# Substitutions in a minibinder against a Paenibacillus winged helix regulator

The target is a winged helix-turn-helix transcriptional regulator from Paenibacillus.

Target sequence: MIGGRWKMRIMYQLTRQEVIRYGELKRRIPNITHKVLSSKLKELEESNIVNRKEYRQTPPRVEYSLTPRGRTLMPILEAMCKWGMHNLPK

Starting minibinder, 92 residues: MSEELKELKKFFISEGRESVIEILEENGVSEEDLVHALQVLKYAYNLLKEGEPDEAMDYFEEAIELTDDDYLVDVMERAYKRMVKDFYASLQ

This is the structural model for those sequences.
């Protein structure tokens, strides 16, 4: 559900902003491809962890945010991040 | 060919970016998909011309996120990469 390196990086970025655009999210995660990012976001959406909102406009805009369920994972993600900062060299 | 498609092609030819059109047409993109792809690429190109490369990339990525056809996405990504490469090469 929240396993894998990419999903944790995605959720971390979503904790830093209430709402983030798809293009900005991709740019903030170095080396992630469109295929990987879109696949992981679809998995998180299906698990009711993230919300996806598209705007019918020119230019088009796609936004992502954490759901209420996604927000319940924040203490767990914070603990994992803190552990990683103390226990991983880089 | 639609009037919109003629105008989009004219834009890329006038900018010296005909390779964008060639990549799309040589890969069997339908006329409807060609209009869509060229509209997206034109908008991104104008952002490059305005000195906004991060916004151009963010916009392009959002446009392909909305595109459900994986084949069309692959072709559009190739066209985008070529367009950006040629733009910066022309600036020296």
């Amino acid at each position: 559900m929240i396993g894998g390196r990419w999903k944790m990086r995605i959720m971390y970025q979503l904790t830093r902003q209430e709402v983030i655009r798809y293009g900005e999210l991709k740019r903030r995660i170095p080396n992630i491809t469109h295929k990987v990012l879109s696949s992981k976001l679809k998995e998180l959406e299906e698990s009711n962890i993230v919300n996806r909102k598209e705007y019918r406009q020119t230019p088009p805009r796609v936004e992502y945010s954490l759901t209420p369920r996604g927000r319940t994972l924040m203490p767990i993600l914070e603990a994992m991040c803190k552990w990683g900062m103390h226990n991983l060299p880089k | 060919m639609s009037e919109e498609l003629k105008e989009l092609k004219k834009f890329f030819i006038s900018e010296g970016r005909e390779s964008v059109i060639e990549i799309l047409e040589e890969n069997g993109v339908s006329e409807e998909d060609l209009v869509h792809a060229l509209q997206v690429l034109k908008y991104a190109y104008n952002l490059l011309k305005e000195g906004e490369p991060d916004e151009a990339m963010d916009y392009f990525e959002e446009a392909i996120e909305l595109t459900d056809d994986d084949y069309l996405v692959d072709v559009m990504e190739r066209a985008y990469k070529r367009m950006v490469k040629d733009f910066y090469a022309s600036l020296q």

The site on the target spans helical residues (Y22, G23, E24, K26, R27, H34), strands (R52, E54, R61, V62, Y64) and loops (R21, R56, P59, P60). The binder meets it mainly through helix 4.

Nothing here is measured; all structures and effects are computed predictions. Each round starts from the parent sequence, the best design so far.

## Round 1: E62D, A63V

Binder E62 touches target Y22, pairs with R21 and hydrogen-bonds to the V62 backbone; binder A63 has no stable contact. Predicted effect on affinity: beneficial. Both substitutions carry forward.

D62 keeps the salt bridge and hydrogen bond and now lies against target P60 and R61, while binder V63 grazes P60. The shorter acid may seat the helix better, though either substitution could be responsible.

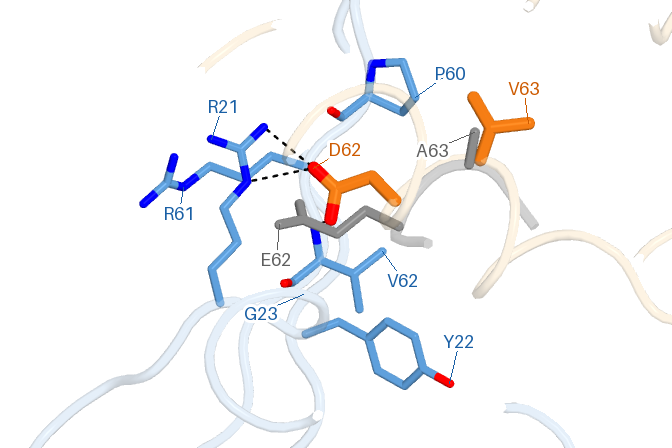
E62D and A63V, with old side chains gray, new ones orange, and target residues including R21, P60 and V62 blue. In every panel, a dashed line is a polar contact in that particular model; some don't hold up in repeat predictions, and the text doesn't count them.

## Round 2: E61Q, D62G

Binder E61 pairs with target K26, and binder D62 with target R21. The substitutions make predicted binding far weaker.

No reliable binding mode emerges. Glycine removes the D62 carboxylate and tends to destabilize helices, which plausibly contributes.

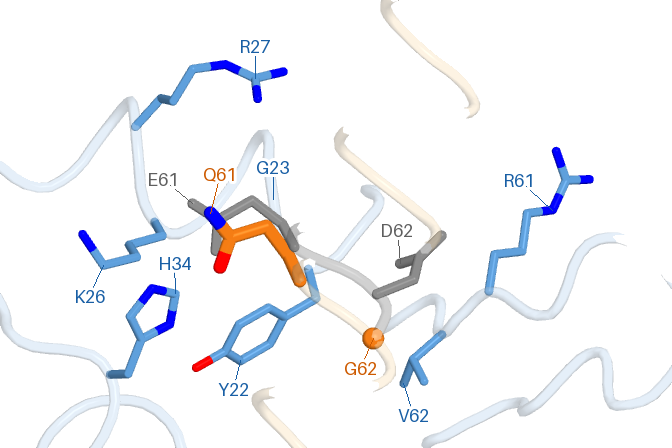
E61Q and D62G near target Y22, K26 and V62.

## Round 3: E65F, D70E, M83L

Binder E65 rests on target Y22 and V62, pairs with R52 and hydrogen-bonds to Y64. Binder D70 touches target K35, and M83 has no lasting contact. Should these substitutions be adopted, the target is expected to be held far more weakly.

The binder's placement becomes uncertain. A likely cause is that phenylalanine cannot replace the polar bonds of E65.

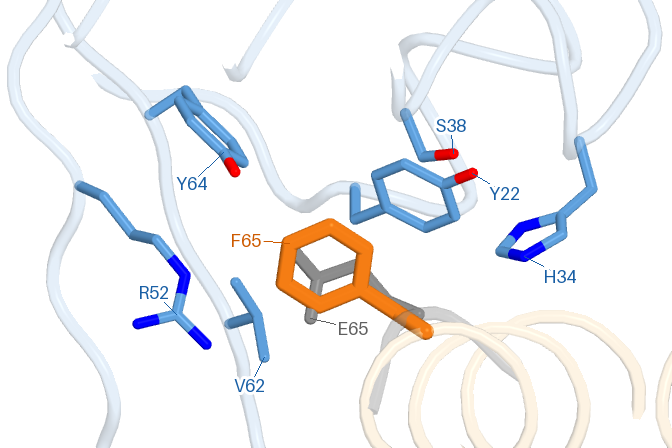
E65F near target Y22, R52 and Y64.

## Round 4: E61L, E65R, D70E

Binder E61, E65 and D70 meet target K26, R52 and K35, respectively. With these substitutions in place, the binder is predicted to underperform the parent sequence.

L61 lies against target Y22, G23 and K26, while E70 disengages and binder E77 loses its salt bridge to K26. R65 still hydrogen-bonds to target Y64 but brings positive charge beside R52, probably at a cost.

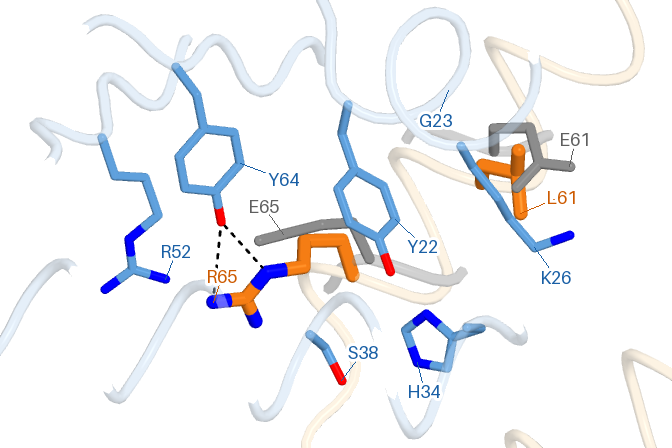
E65R and E61L near target Y22, K26 and R52.

## Round 5: D62F, E65R

Binder D62 and E65 form salt bridges with target R21 and R52, respectively. Honestly, the modelled mutant looks like a large step backward.

It has no dependable pose, perhaps because both target arginines lose an acidic partner.

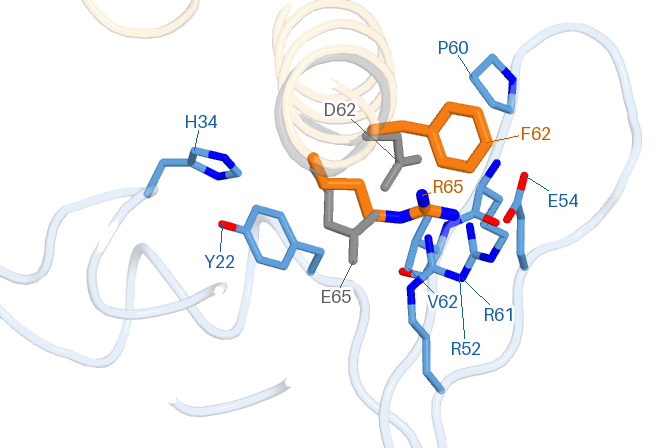
D62F and E65R laid onto the parent's pose, near target R52, P60 and V62.

## Round 6: D58E, I64S, E65F

Binder D58 pairs with target R21 and R27, I64 touches target H34, and E65 pairs with target R52. Predicted effect on affinity: strongly detrimental.

The new contacts cannot be read reliably. E65F, shared with round 3, is a suspect, although serine also offers H34 less nonpolar surface.

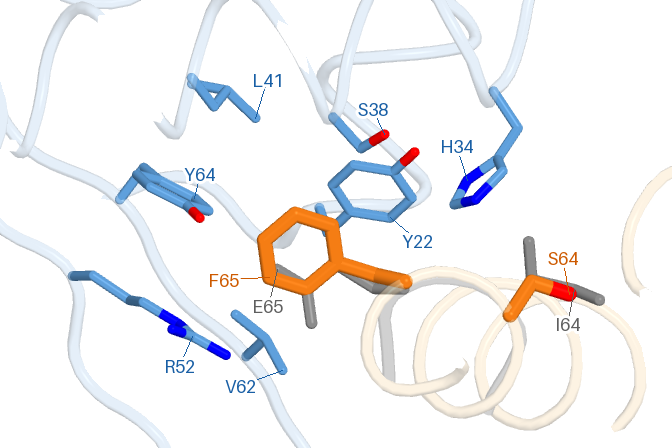
E65F and I64S near target H34, R52 and Y64.

## Round 7: M57A, E65W, L66R

Binder M57 touches target R27, E65 bonds to target R52 and Y64, and L66 nestles against target E54, P60 and V62. The substitutions make computed binding much weaker.

The complex is poorly defined. Tryptophan may crowd the site, and arginine may suit the nonpolar P60 and V62 surface less than leucine does.

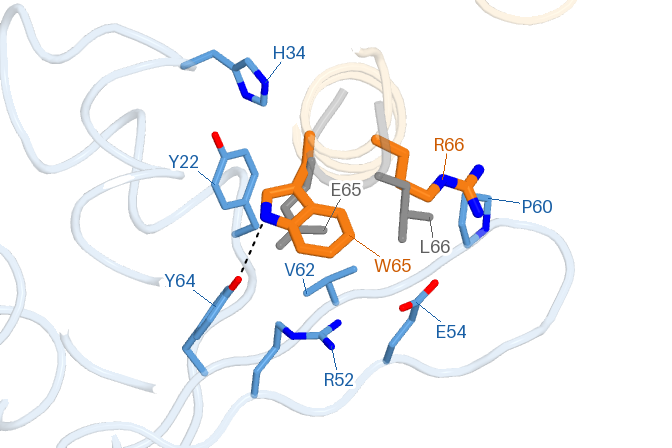
E65W and L66R near target R52, P60 and V62.

## Round 8: D62E, E65R, E77Q

Binder D62, E65 and E77 pair with target R21, R52 and K26, respectively. Should these substitutions be adopted, the target is predicted to be held much more loosely.

No convincing pose results. The starting design accommodates E62, so the charge reversal at 65 seems the likelier problem, perhaps compounded by the other changes.

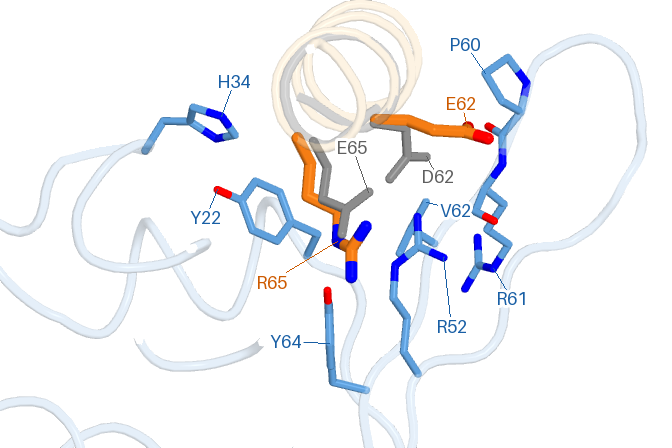
E65R and D62E laid onto the parent's pose, near target R52, V62 and Y64.

## Round 9: D58A, V63I, D70R

Binder D58 pairs with target R21 and R27, V63 brushes target P60, and D70 touches target K35. With these substitutions in place, the modelled binder falls far short of the parent sequence.

Its position is unresolved. Removing acids and adding arginine probably worsens the charge match with this basic surface.

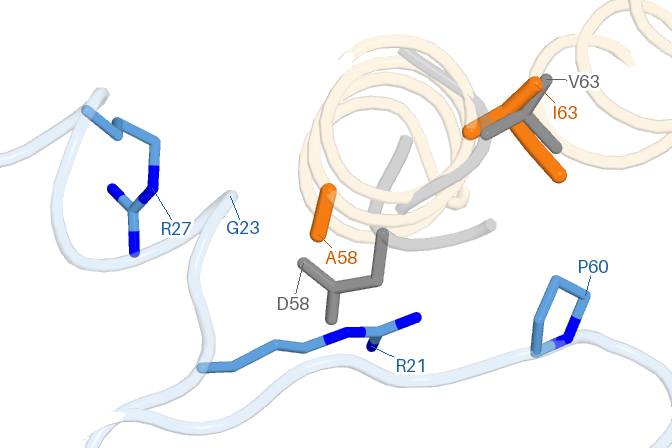
D58A and V63I near target R21, R27 and P60.

## Round 10: Y43M, E55Q, D62T

Binder Y43 leans on target P59, while E55 and D62 pair with target R21. In the prediction, this mutant looks like a major step backward.

No trustworthy interface forms, possibly because neutral glutamine and threonine cannot balance the charge of R21.

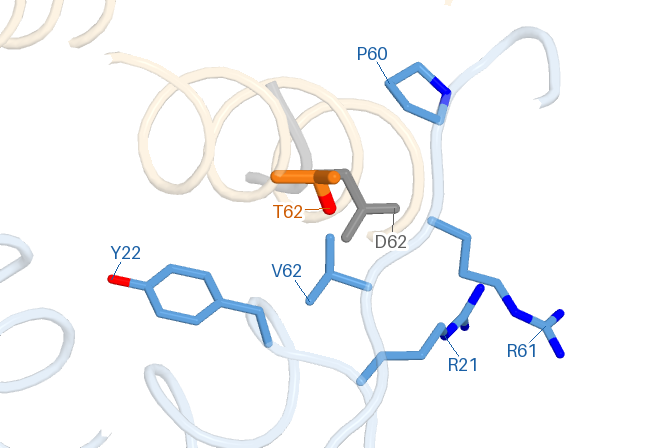
D62T near target R21, P60 and V62.

## Round 11: M57I, I64L

Binder M57 touches target R27, and I64 touches target H34. Predicted effect on affinity: beneficial. Both substitutions join the parent sequence.

I57 only skims R27, and L64 makes a backbone hydrogen bond with H34. A small adjustment in how the helix sits may explain the gain, but neither substitution is tested alone.

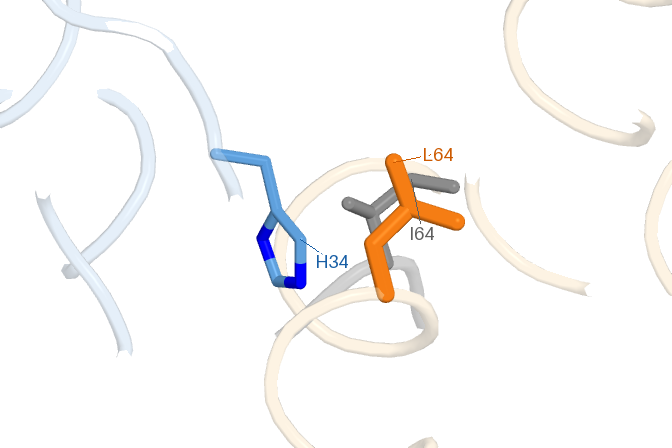
I64L beside target H34.

## Round 12: Y43V, D62F

Binder Y43 contacts target P59, and D62 bonds to target R21 and the V62 backbone. The substitutions make predicted binding far weaker.

As with D62F in round 5, the pose is uncertain. A bulky nonpolar ring probably fits badly where a small acid makes polar bonds.

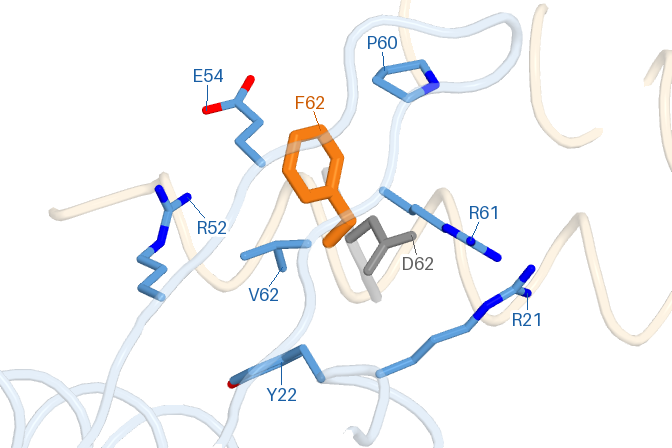
D62F near target R21, R61 and V62.

## Round 13: E55D, D62T, E77T

Binder E55 and D62 pair with target R21, and E77 with target K26. Should these substitutions be adopted, a far weaker hold on the target is expected.

D55 and T77 make no stable contact. T62 touches target P60, R61 and V62 without the aspartate's polar bonds. Binder D58 also stops packing against R21, so reduced engagement of that arginine is a likely cause.

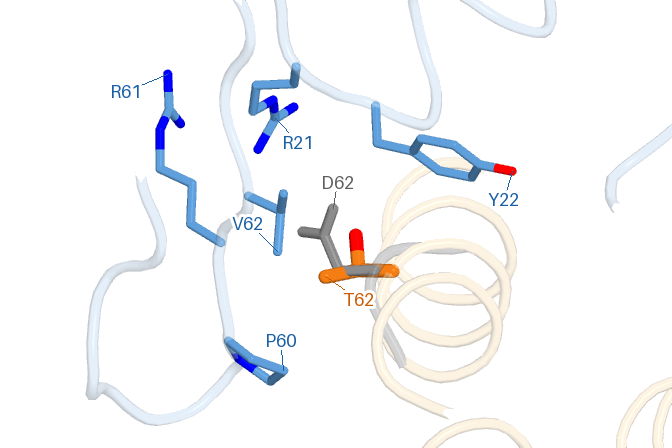
D62T near target R21, P60, R61 and V62.

## Round 14: D58N, E65Q

Binder D58 and E65 form salt bridges with target R27 and R52, respectively. With the amides in place, the binder is predicted to underperform the parent sequence by a wide margin.

N58 hydrogen-bonds to target R27, and Q65 to target R52 and Y64. Size is nearly unchanged and hydrogen bonds persist, which suggests that charge itself matters at one or both positions.

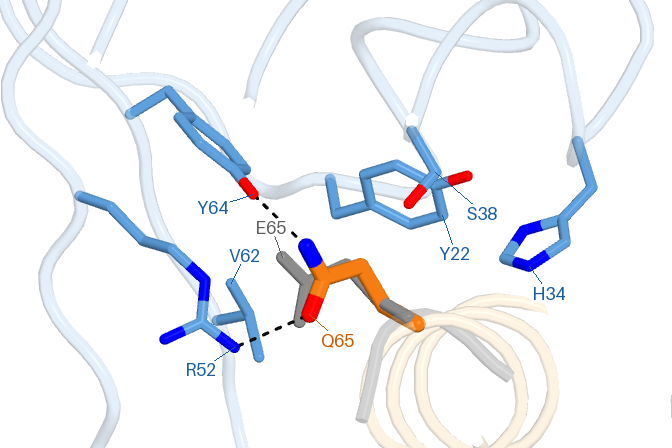
E65Q near target Y22, R52 and Y64.

## Round 15: H36F, E61Y, Y71R

Binder E61 touches target Y22 and G23 and pairs with K26; binder H36 and Y71 have no regular target contact. Honestly, the modelled mutant looks like an improvement. All three substitutions carry forward.

Y61 lies against target Y22, K26 and H34, while F36 and R71 stay unengaged. Binder D54 gains a salt bridge to target R27, although L64 loses its hydrogen bond. Aromatic packing may outweigh the lost pairing with K26, but the other substitutions could also contribute.

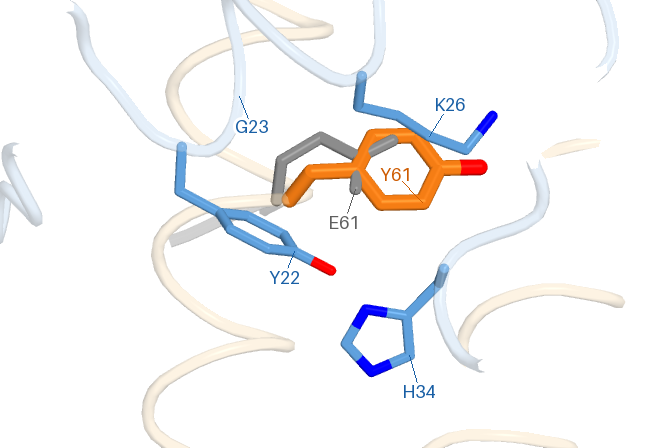
E61Y near target Y22, K26 and H34.

## Round 16: Y61L, E65M, L66F

Binder Y61 contacts target Y22, K26 and H34, E65 pairs with target R52, and L66 touches target E54, P60 and V62. Predicted effect on affinity: strongly detrimental.

The binder finds no clear placement. Losing the ring at 61 and the charge at 65 while adding bulk at 66 may be too much together.

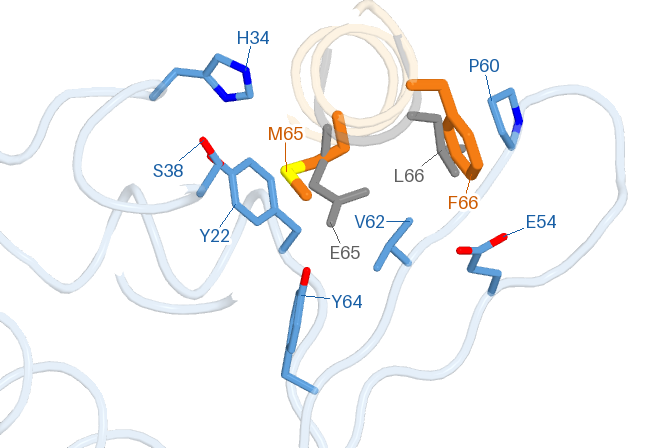
E65M and L66F near target Y22, P60 and V62.

## Round 17: K9L, I57M, E65M

Binder K9 has no stable contact, I57 touches target R27, and E65 bonds to target R52 and Y64. The substitutions make predicted binding weaker.

M57 reaches target K26 and R27. M65 fits against target Y22, S38, R52 and V62, but packing apparently does not replace the glutamate's polar bonds.

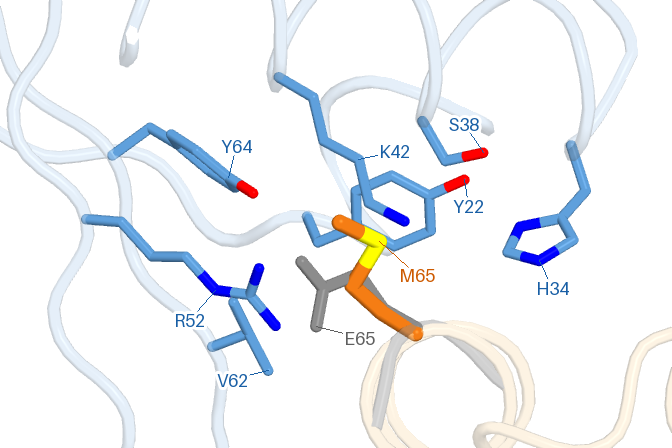
E65M near target Y22, S38, R52 and V62.

## Round 18: R17K, E25K, I57Q

Binder R17 and E25 lack lasting target contacts, and I57 rests on target R27. Should these substitutions be adopted, the target is expected to be held about equally tightly. The parent sequence stays.

Q57 still touches R27, suggesting a tolerant position. Binder D62 loses its hydrogen bond to target V62, perhaps offset as binder L66 reaches target R56 and binder D58 escapes the nearby negative charge of target E24.

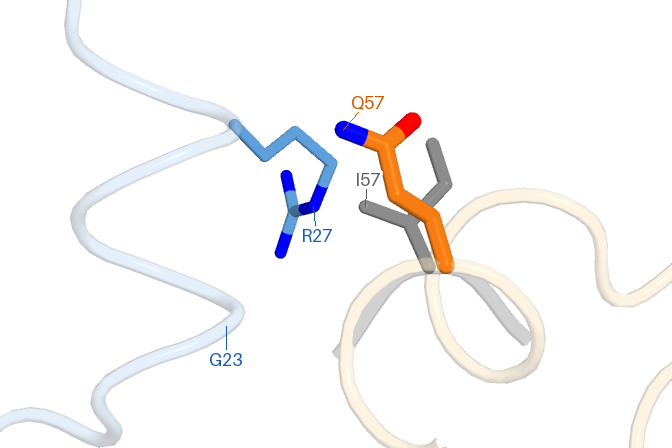
I57Q near target G23 and R27.

## What the predictions favor

The best design comes from round 15 and ranks far above the start in the predictions. It carries H36F, M57I, E61Y, E62D, A63V, I64L and Y71R.

Final sequence: MSEELKELKKFFISEGRESVIEILEENGVSEEDLVFALQVLKYAYNLLKEGEPDEAIDYFYDVLELTDDDRLVDVMERAYKRMVKDFYASLQ

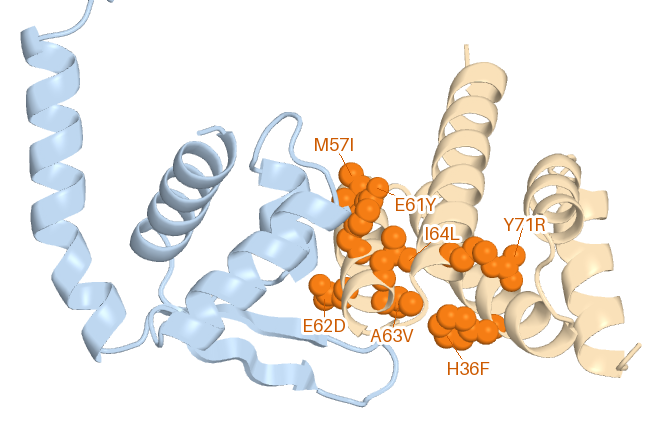
The final complex, with the target pale blue, the binder pale orange and side chains that differ from the start as orange spheres.

The predictions favor an acidic helix facing the target's arginines. Binder D62 and E55 pair with target R21, binder D54 and D58 with target R27, and binder E65 with target R52. D62 also hydrogen-bonds to the target backbone at G23 and V62, and E65 to target Y64.

Around these acids, they favor aromatic and aliphatic packing. Binder Y61 meets target Y22, K26 and H34, and binder L64 also touches H34. Binder Y43, Y59, V63 and L66 cover the target's P59, P60 and V62 patch. Binder position 57 appears more permissive.

They disfavor neutral, bulky or positive replacements for the central acids. Every variant that replaces binder D58, D62 or E65 ranks lower, even with similarly sized amides, although each carries several substitutions and the individual contributions remain inferences.